# Nanobody design against a bacterial GIY-YIG nuclease family protein

Target sequence: MQFWYVYILRSLKDNQFYIGSTNNVKRRLKEHQLGKTVSTSKRLPIELIYFEAHRAKLDAIRREKYFKTTKGKTTLRQVLREFLK

Starting nanobody, numbered sequentially like the target: QVQLAESGGGLVQAGGSLRLSCAASGRISSYSTMGWFRQAPGKERDFVAGIRIRYNRIYYADSVKGRFTITRDNYKNTLYLQMDSLKPEDTAVYYCKGSEYDEDDPDFYQVWGQGTLVTVSS

Modelled complex:
Amino acid sequence: MQFWYVYILRSLKDNQFYIGSTNNVKRRLKEHQLGKTVSTSKRLPIELIYFEAHRAKLDAIRREKYFKTTKGKTTLRQVLREFLK
Amino acid sequence: QVQLAESGGGLVQAGGSLRLSCAASGRISSYSTMGWFRQAPGKERDFVAGIRIRYNRIYYADSVKGRFTITRDNYKNTLYLQMDSLKPEDTAVYYCKGSEYDEDDPDFYQVWGQGTLVTVSS
């Protein structure tokens, strides 16, 4: 049985989040770091700062959509409070 | 309001060295991240080197790894970029950047310096 992940990258260039979902965080992160992803290729370097694992794909997608909202980003800043300091 | 001021740019021959300085008006220990970016004519501003201050975690662009070194001096509130083995493609205006985190203001504050020109002749 496979997990589906929602993951958060932070750009050191623009200091903003990138939020995505995938079934393979390691592969997807490498793609971002190699500049193969249009949404992040001009925002390098990026670092993986957070992810959550979900048994259901649609739960991960719903969580991704939530984190992309203003309220969701506020939640992320609280979850990552010590790291973002 | 914190301000950043770069210095140390100039004209240098290929293979030469320069050290850039970025003086902060406030304590650099209060930043979440600091770093150096550069902009060549007609191009976007690109990342060069950066540091996460609290964790002392350092990042370099692939094009400068092994040639450039980012450091800081907390007593002088200054960030440095030592640039060795300079190439003509390193010619650019170099900018210092600082980012603060404020829990009461959820947007990340970013501060840029005015820039210092580095010209590397062949």

All structures and binding effects here are computed, and only experiments could confirm them.

## CDR2 and the base of CDR3

With the CDR2 mutations R52K and R57K, predicted interaction with the target is disfavoured. Neither this design nor the start settles into a reliable pose, so contacts cannot explain the difference.

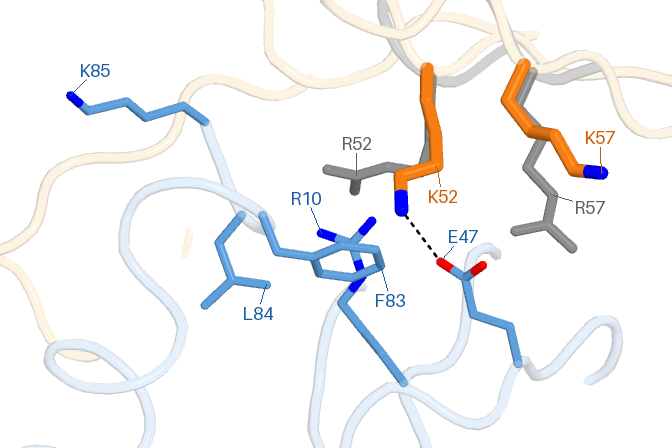
R52K and R57K with target R10, E47 and F83; old side chains are gray, new ones orange and target residues blue. Dashes in these pictures mark polar contacts in a single prediction; some don't hold up in repeat predictions, and the text doesn't count them.

If the binder carries S99V in CDR3, it is predicted to bind more strongly. A credible pose emerges, with valine against target N15. Valine's preference for extended backbone may steady the loop's base. This design becomes the current lead.

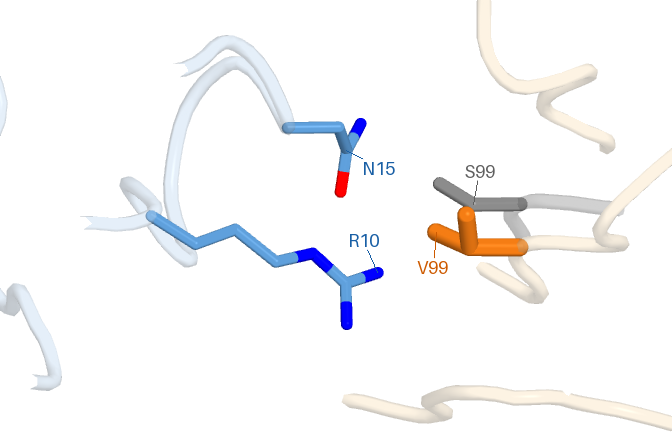
S99V with target R10 and N15.

With R52P in CDR2, modelled engagement wanes sharply. The arginine pairs with target E47, hydrogen-bonds to target F83's backbone and rests against that residue, despite the like charge of target R10 nearby. Proline has neither the charge nor the reach, and the pose becomes uncertain.

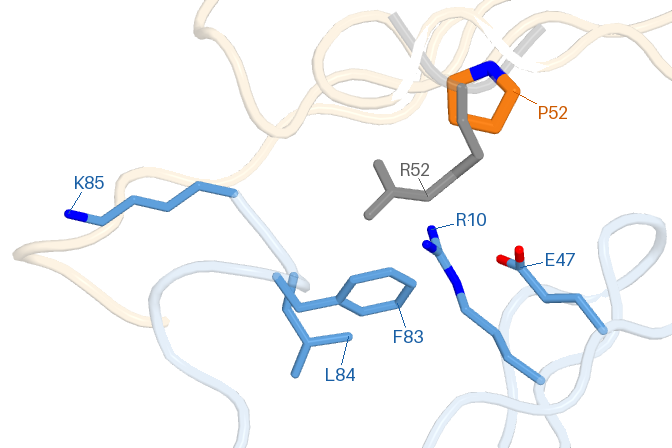
R52P, overlaid on the earlier pose, with target R10, E47 and F83.

## CDR1 and the aromatic contacts

For S32K in CDR1, predicted binding worsens greatly. Serine hydrogen-bonds to the backbone of target L84, whereas lysine yields no dependable pose. A long cation may fit poorly near target R10 and K85.

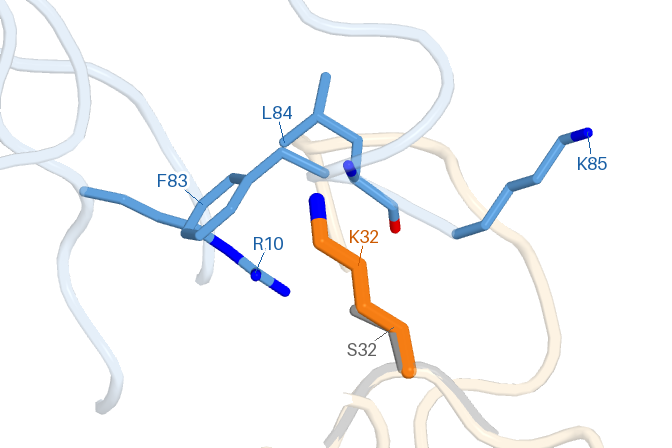
S32K, overlaid on the earlier pose, with target R10, L84 and K85.

With Y55W in CDR2 and Y101F in CDR3, the binder is expected to outbind the current lead. Tryptophan keeps tyrosine's contact with target F83 and adds a hydrogen bond to its backbone. Phenylalanine still meets target L84 and K85 but also lies against R77 and R81, whose long side chains can accommodate a nonpolar ring.

Elsewhere, binder D46 gains a salt bridge to target K13, and binder K97 a hydrogen bond to target N15. Both mutations carry forward, though their contributions cannot be separated.

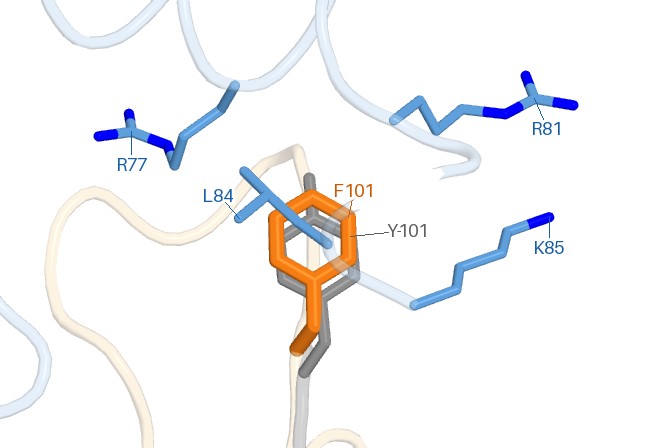
Y101F with target R77, R81, L84 and K85.

For the binder carrying R52S and F101L, computed association is strongly disfavoured relative to the current lead. The design gives up both the arginine's salt bridge to target E47 and the ring lying on the target's C-terminal stretch. No convincing pose remains, and either change could be responsible.

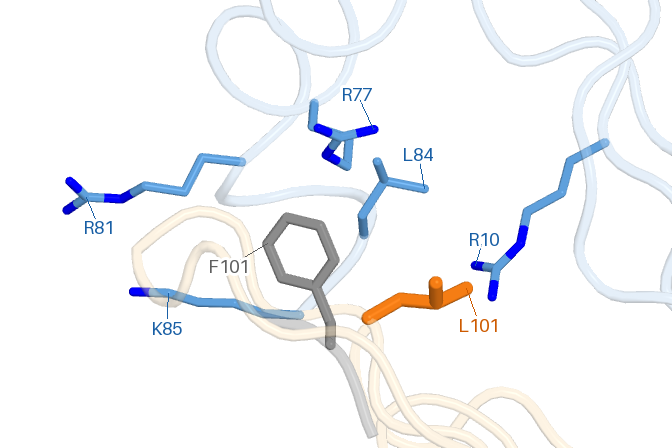
F101L, overlaid on the earlier pose, with target R77, R81, L84 and K85.

## Around the target's C-terminal helix

Under P106L in CDR3, predicted interaction is favoured. The binder's backbone keeps its hydrogen bond to target R77, while leucine adds side-chain packing against target R77 and Q78, plausibly covering helix surface that proline cannot reach.

Binder E103 also gains a salt bridge to target K85, although it approaches the like-charged target E82. Binder F47, Y59 and K97 lose contacts with target L12, E47 and N15, respectively. This design is now the current lead.

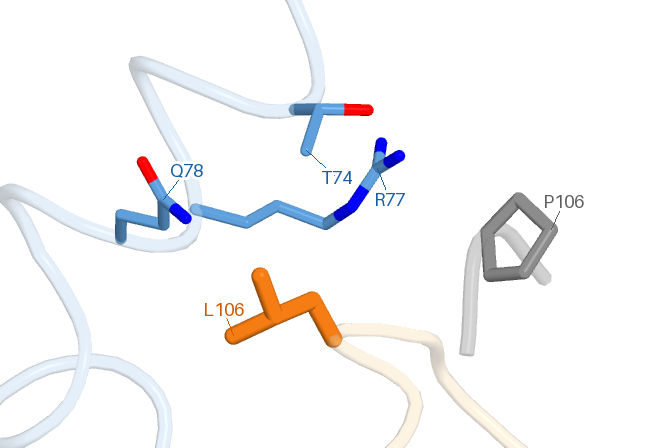
P106L with target T74, R77 and Q78, the old binder overlaid on the new pose.

If the binder carries S32R, it is predicted to bind far less strongly. Serine here touches target K85 as well as bonding to the L84 backbone, and arginine leaves the pose unresolved. As with lysine, crowding and charge repulsion are plausible causes.

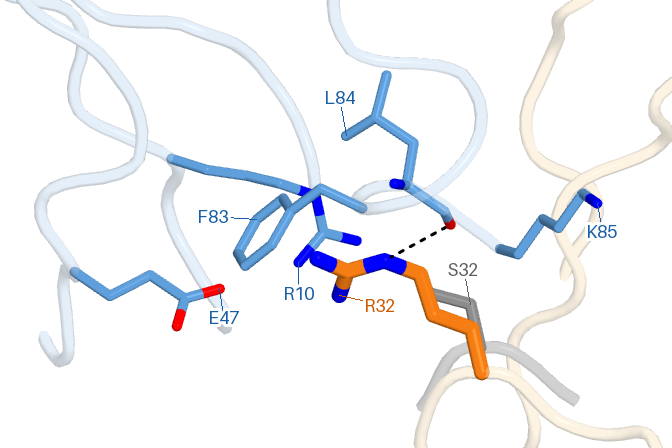
S32R with target R10, L84 and K85.

## The loop around target L12

With Y59G in CDR2 and E100R in CDR3, modelled engagement intensifies. Tyrosine lies on target L12 and P45 and hydrogen-bonds to target E47, whereas glycine only grazes the first two. Position 100 makes no lasting target contact with either side chain.

Binder F47 regains target L12, and binder R52 now meets target R10 and bonds to the S11 backbone instead of F83's. Binder F37 and K97 lose contacts with target K13. Removing the ring may let neighbours settle differently, but the contacts don't establish which mutation helps. Both carry forward.

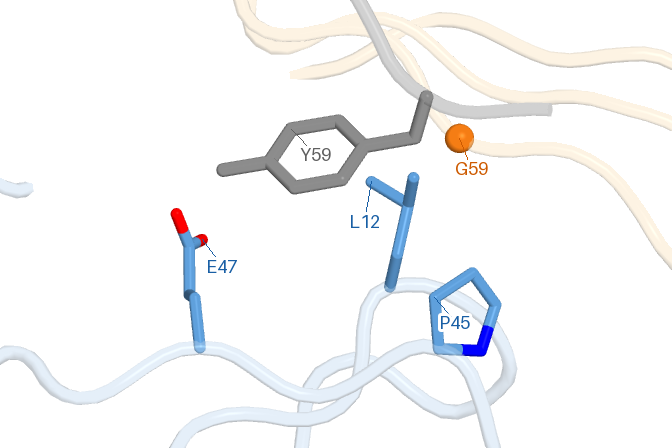
Y59G with target L12, P45 and E47.

## The CDR3 rings and CDR2 periphery

For F108H in CDR3, predicted binding worsens. Phenylalanine nestles against target R10, R77 and L84, and histidine trades all that for a hydrogen bond to R10. The site seems to reward nonpolar coverage more than a polar partner.

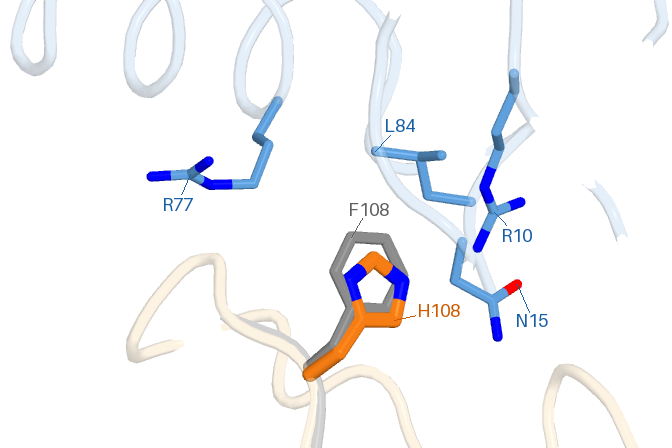
F108H with target R10, R77 and L84.

With I51S in CDR2 and F101L, the binder is expected to underperform the current lead. Position 51 only brushes target L12 either way. Leucine keeps target L84 but loses R77, R81 and K85, and binder E103 loses its salt bridge to target K85. The missing ring is the likelier cause, although I51S could disturb the nanobody's own packing.

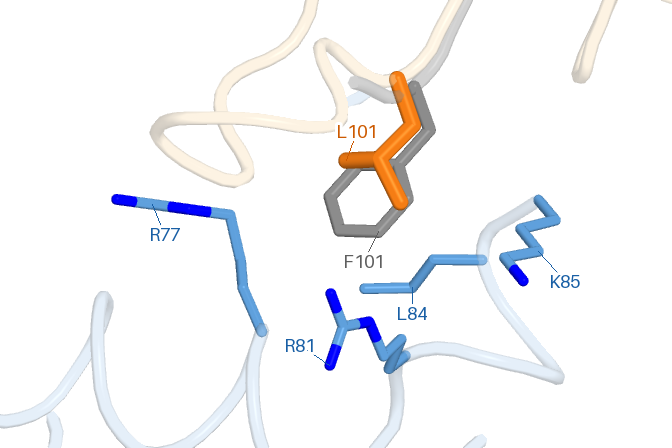
F101L with target R77, R81, L84 and K85.

For the binder carrying R57K alone, computed association is about on par with the current lead, which stays in place. Arginine's salt bridge to target E47 gives way to a glancing contact. That bridge seems dispensable, perhaps because binder R52 also pairs with E47.

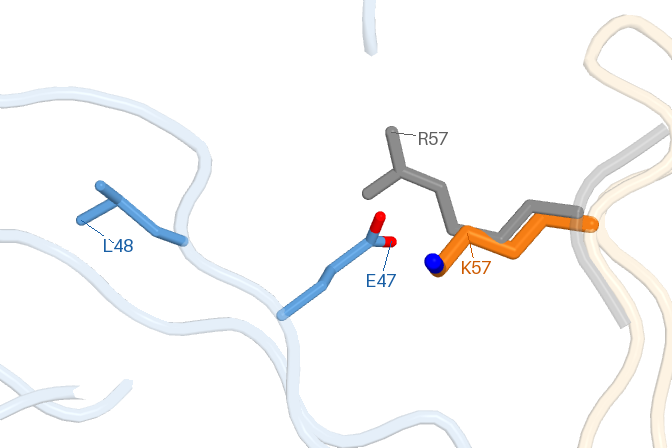
R57K with target E47 and L48.

## Contacts from target R77 to F83

Under L106R, predicted interaction is strongly disfavoured. The backbone hydrogen bond to target R77 and the contact with Q78 survive, but packing against R77 disappears. Binder F101 also loses target R81 and K85. A cation beside two target arginines probably pushes the loop out of place.

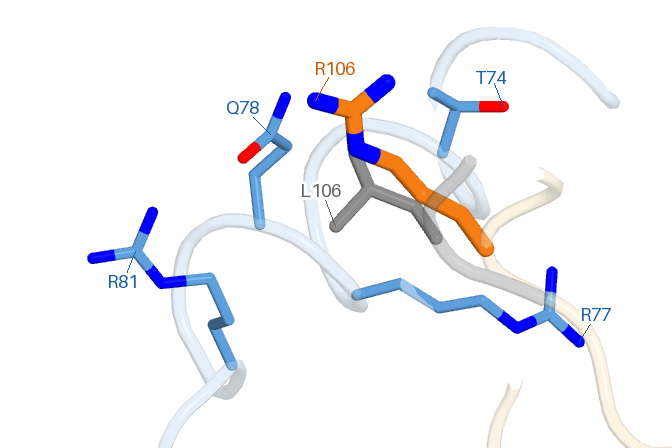
L106R with target R77, Q78 and R81.

If the binder carries S32N and W55T, it is predicted to bind less strongly. Asparagine keeps the bond to target L84's backbone and adds one to target R10, but threonine loses both of tryptophan's interactions with target F83.

Salt bridges from binder D46 to target K13 and binder R54 to target E82 also vanish, as does binder F108's contact with target R77. Losing tryptophan looks the more likely cause, though neither mutation is tested alone.

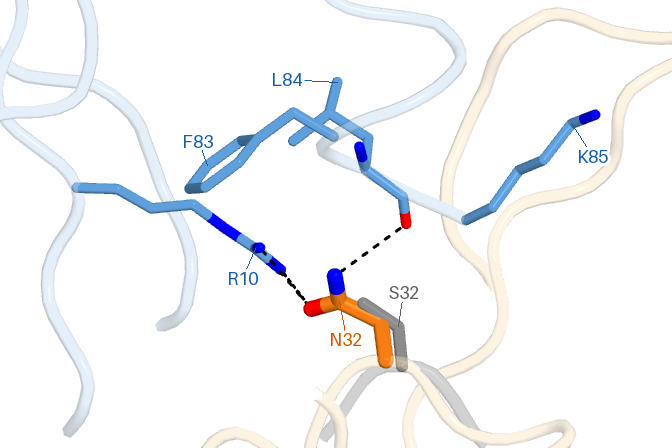
S32N with target R10, F83, L84 and K85.

With L106S and F108M, modelled engagement wanes steeply, and no trustworthy pose is found. Serine is short and polar, and methionine lacks a flat ring. Together they probably strip away too much of the packing around target R77.

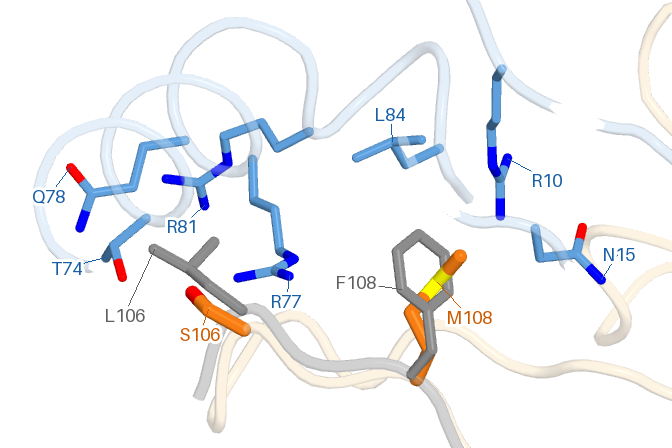
L106S and F108M, overlaid on the earlier pose, with target R10, R77, Q78 and L84.

For R54Y in CDR2, predicted binding worsens greatly. Arginine grips target E82 through both a salt bridge and a bond to its backbone, while uncharged tyrosine merely skims target K85. Binder D46, R52 and F108 also lose contacts with target K13, S11 and R77, respectively, suggesting that R54 anchors the wider interface.

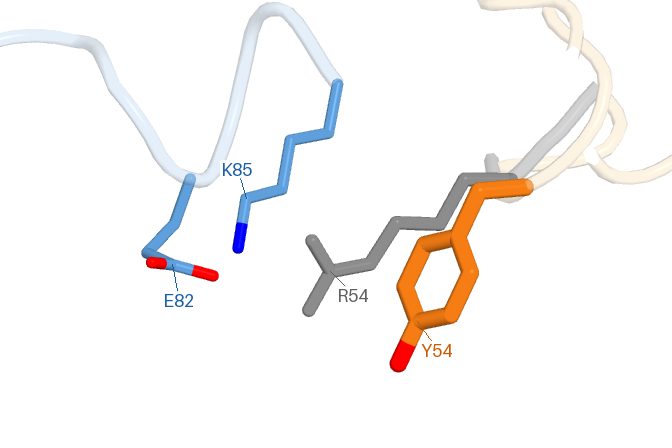
R54Y with target E82 and K85.

## What this target wants

The best design combines Y55W, Y59G, S99V, E100R, Y101F and P106L. It has a confidently modelled interface and is predicted to bind far better than the start.

Final sequence: QVQLAESGGGLVQAGGSLRLSCAASGRISSYSTMGWFRQAPGKERDFVAGIRIRWNRIGYADSVKGRFTITRDNYKNTLYLQMDSLKPEDTAVYYCKGVRFDEDDLDFYQVWGQGTLVTVSS

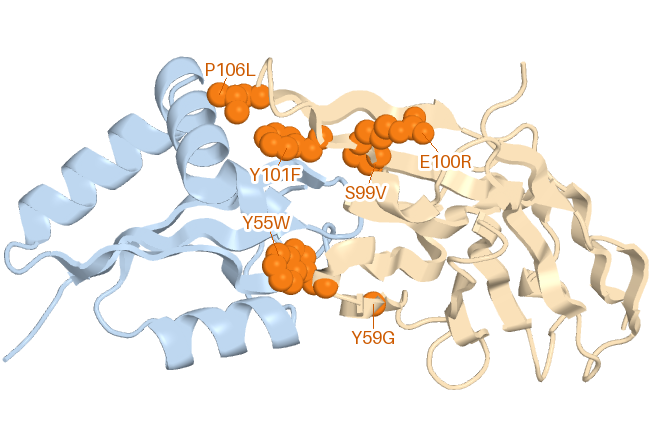
The final complex, with the target pale blue, the binder pale orange and side chains that differ from the start as orange spheres.

The predictions favour nonpolar coverage of the target's C-terminal stretch, from R77 to K85. That means phenylalanines at binder 101 and 108, leucine at 106 and a large aromatic at 55 against target F83. Binder F47 covers a second patch at target L12, K13 and P45.

They also favour specific charge pairs, chiefly binder R52 with target E47 and binder R54 with target E82. Binder D46 and E103 supply acidic partners for target K13 and K85, while position 57 tolerates lysine. Position 32 appears to suit a small, neutral hydrogen-bond donor to target L84's backbone. Valine at 99 is favoured, although its contact with target N15 is not among those of the final interface.

The computed results argue against long cations at binder 32, arginine at 106, replacing R52 or R54, and swapping the rings at 55, 101 and 108 for smaller or more polar side chains.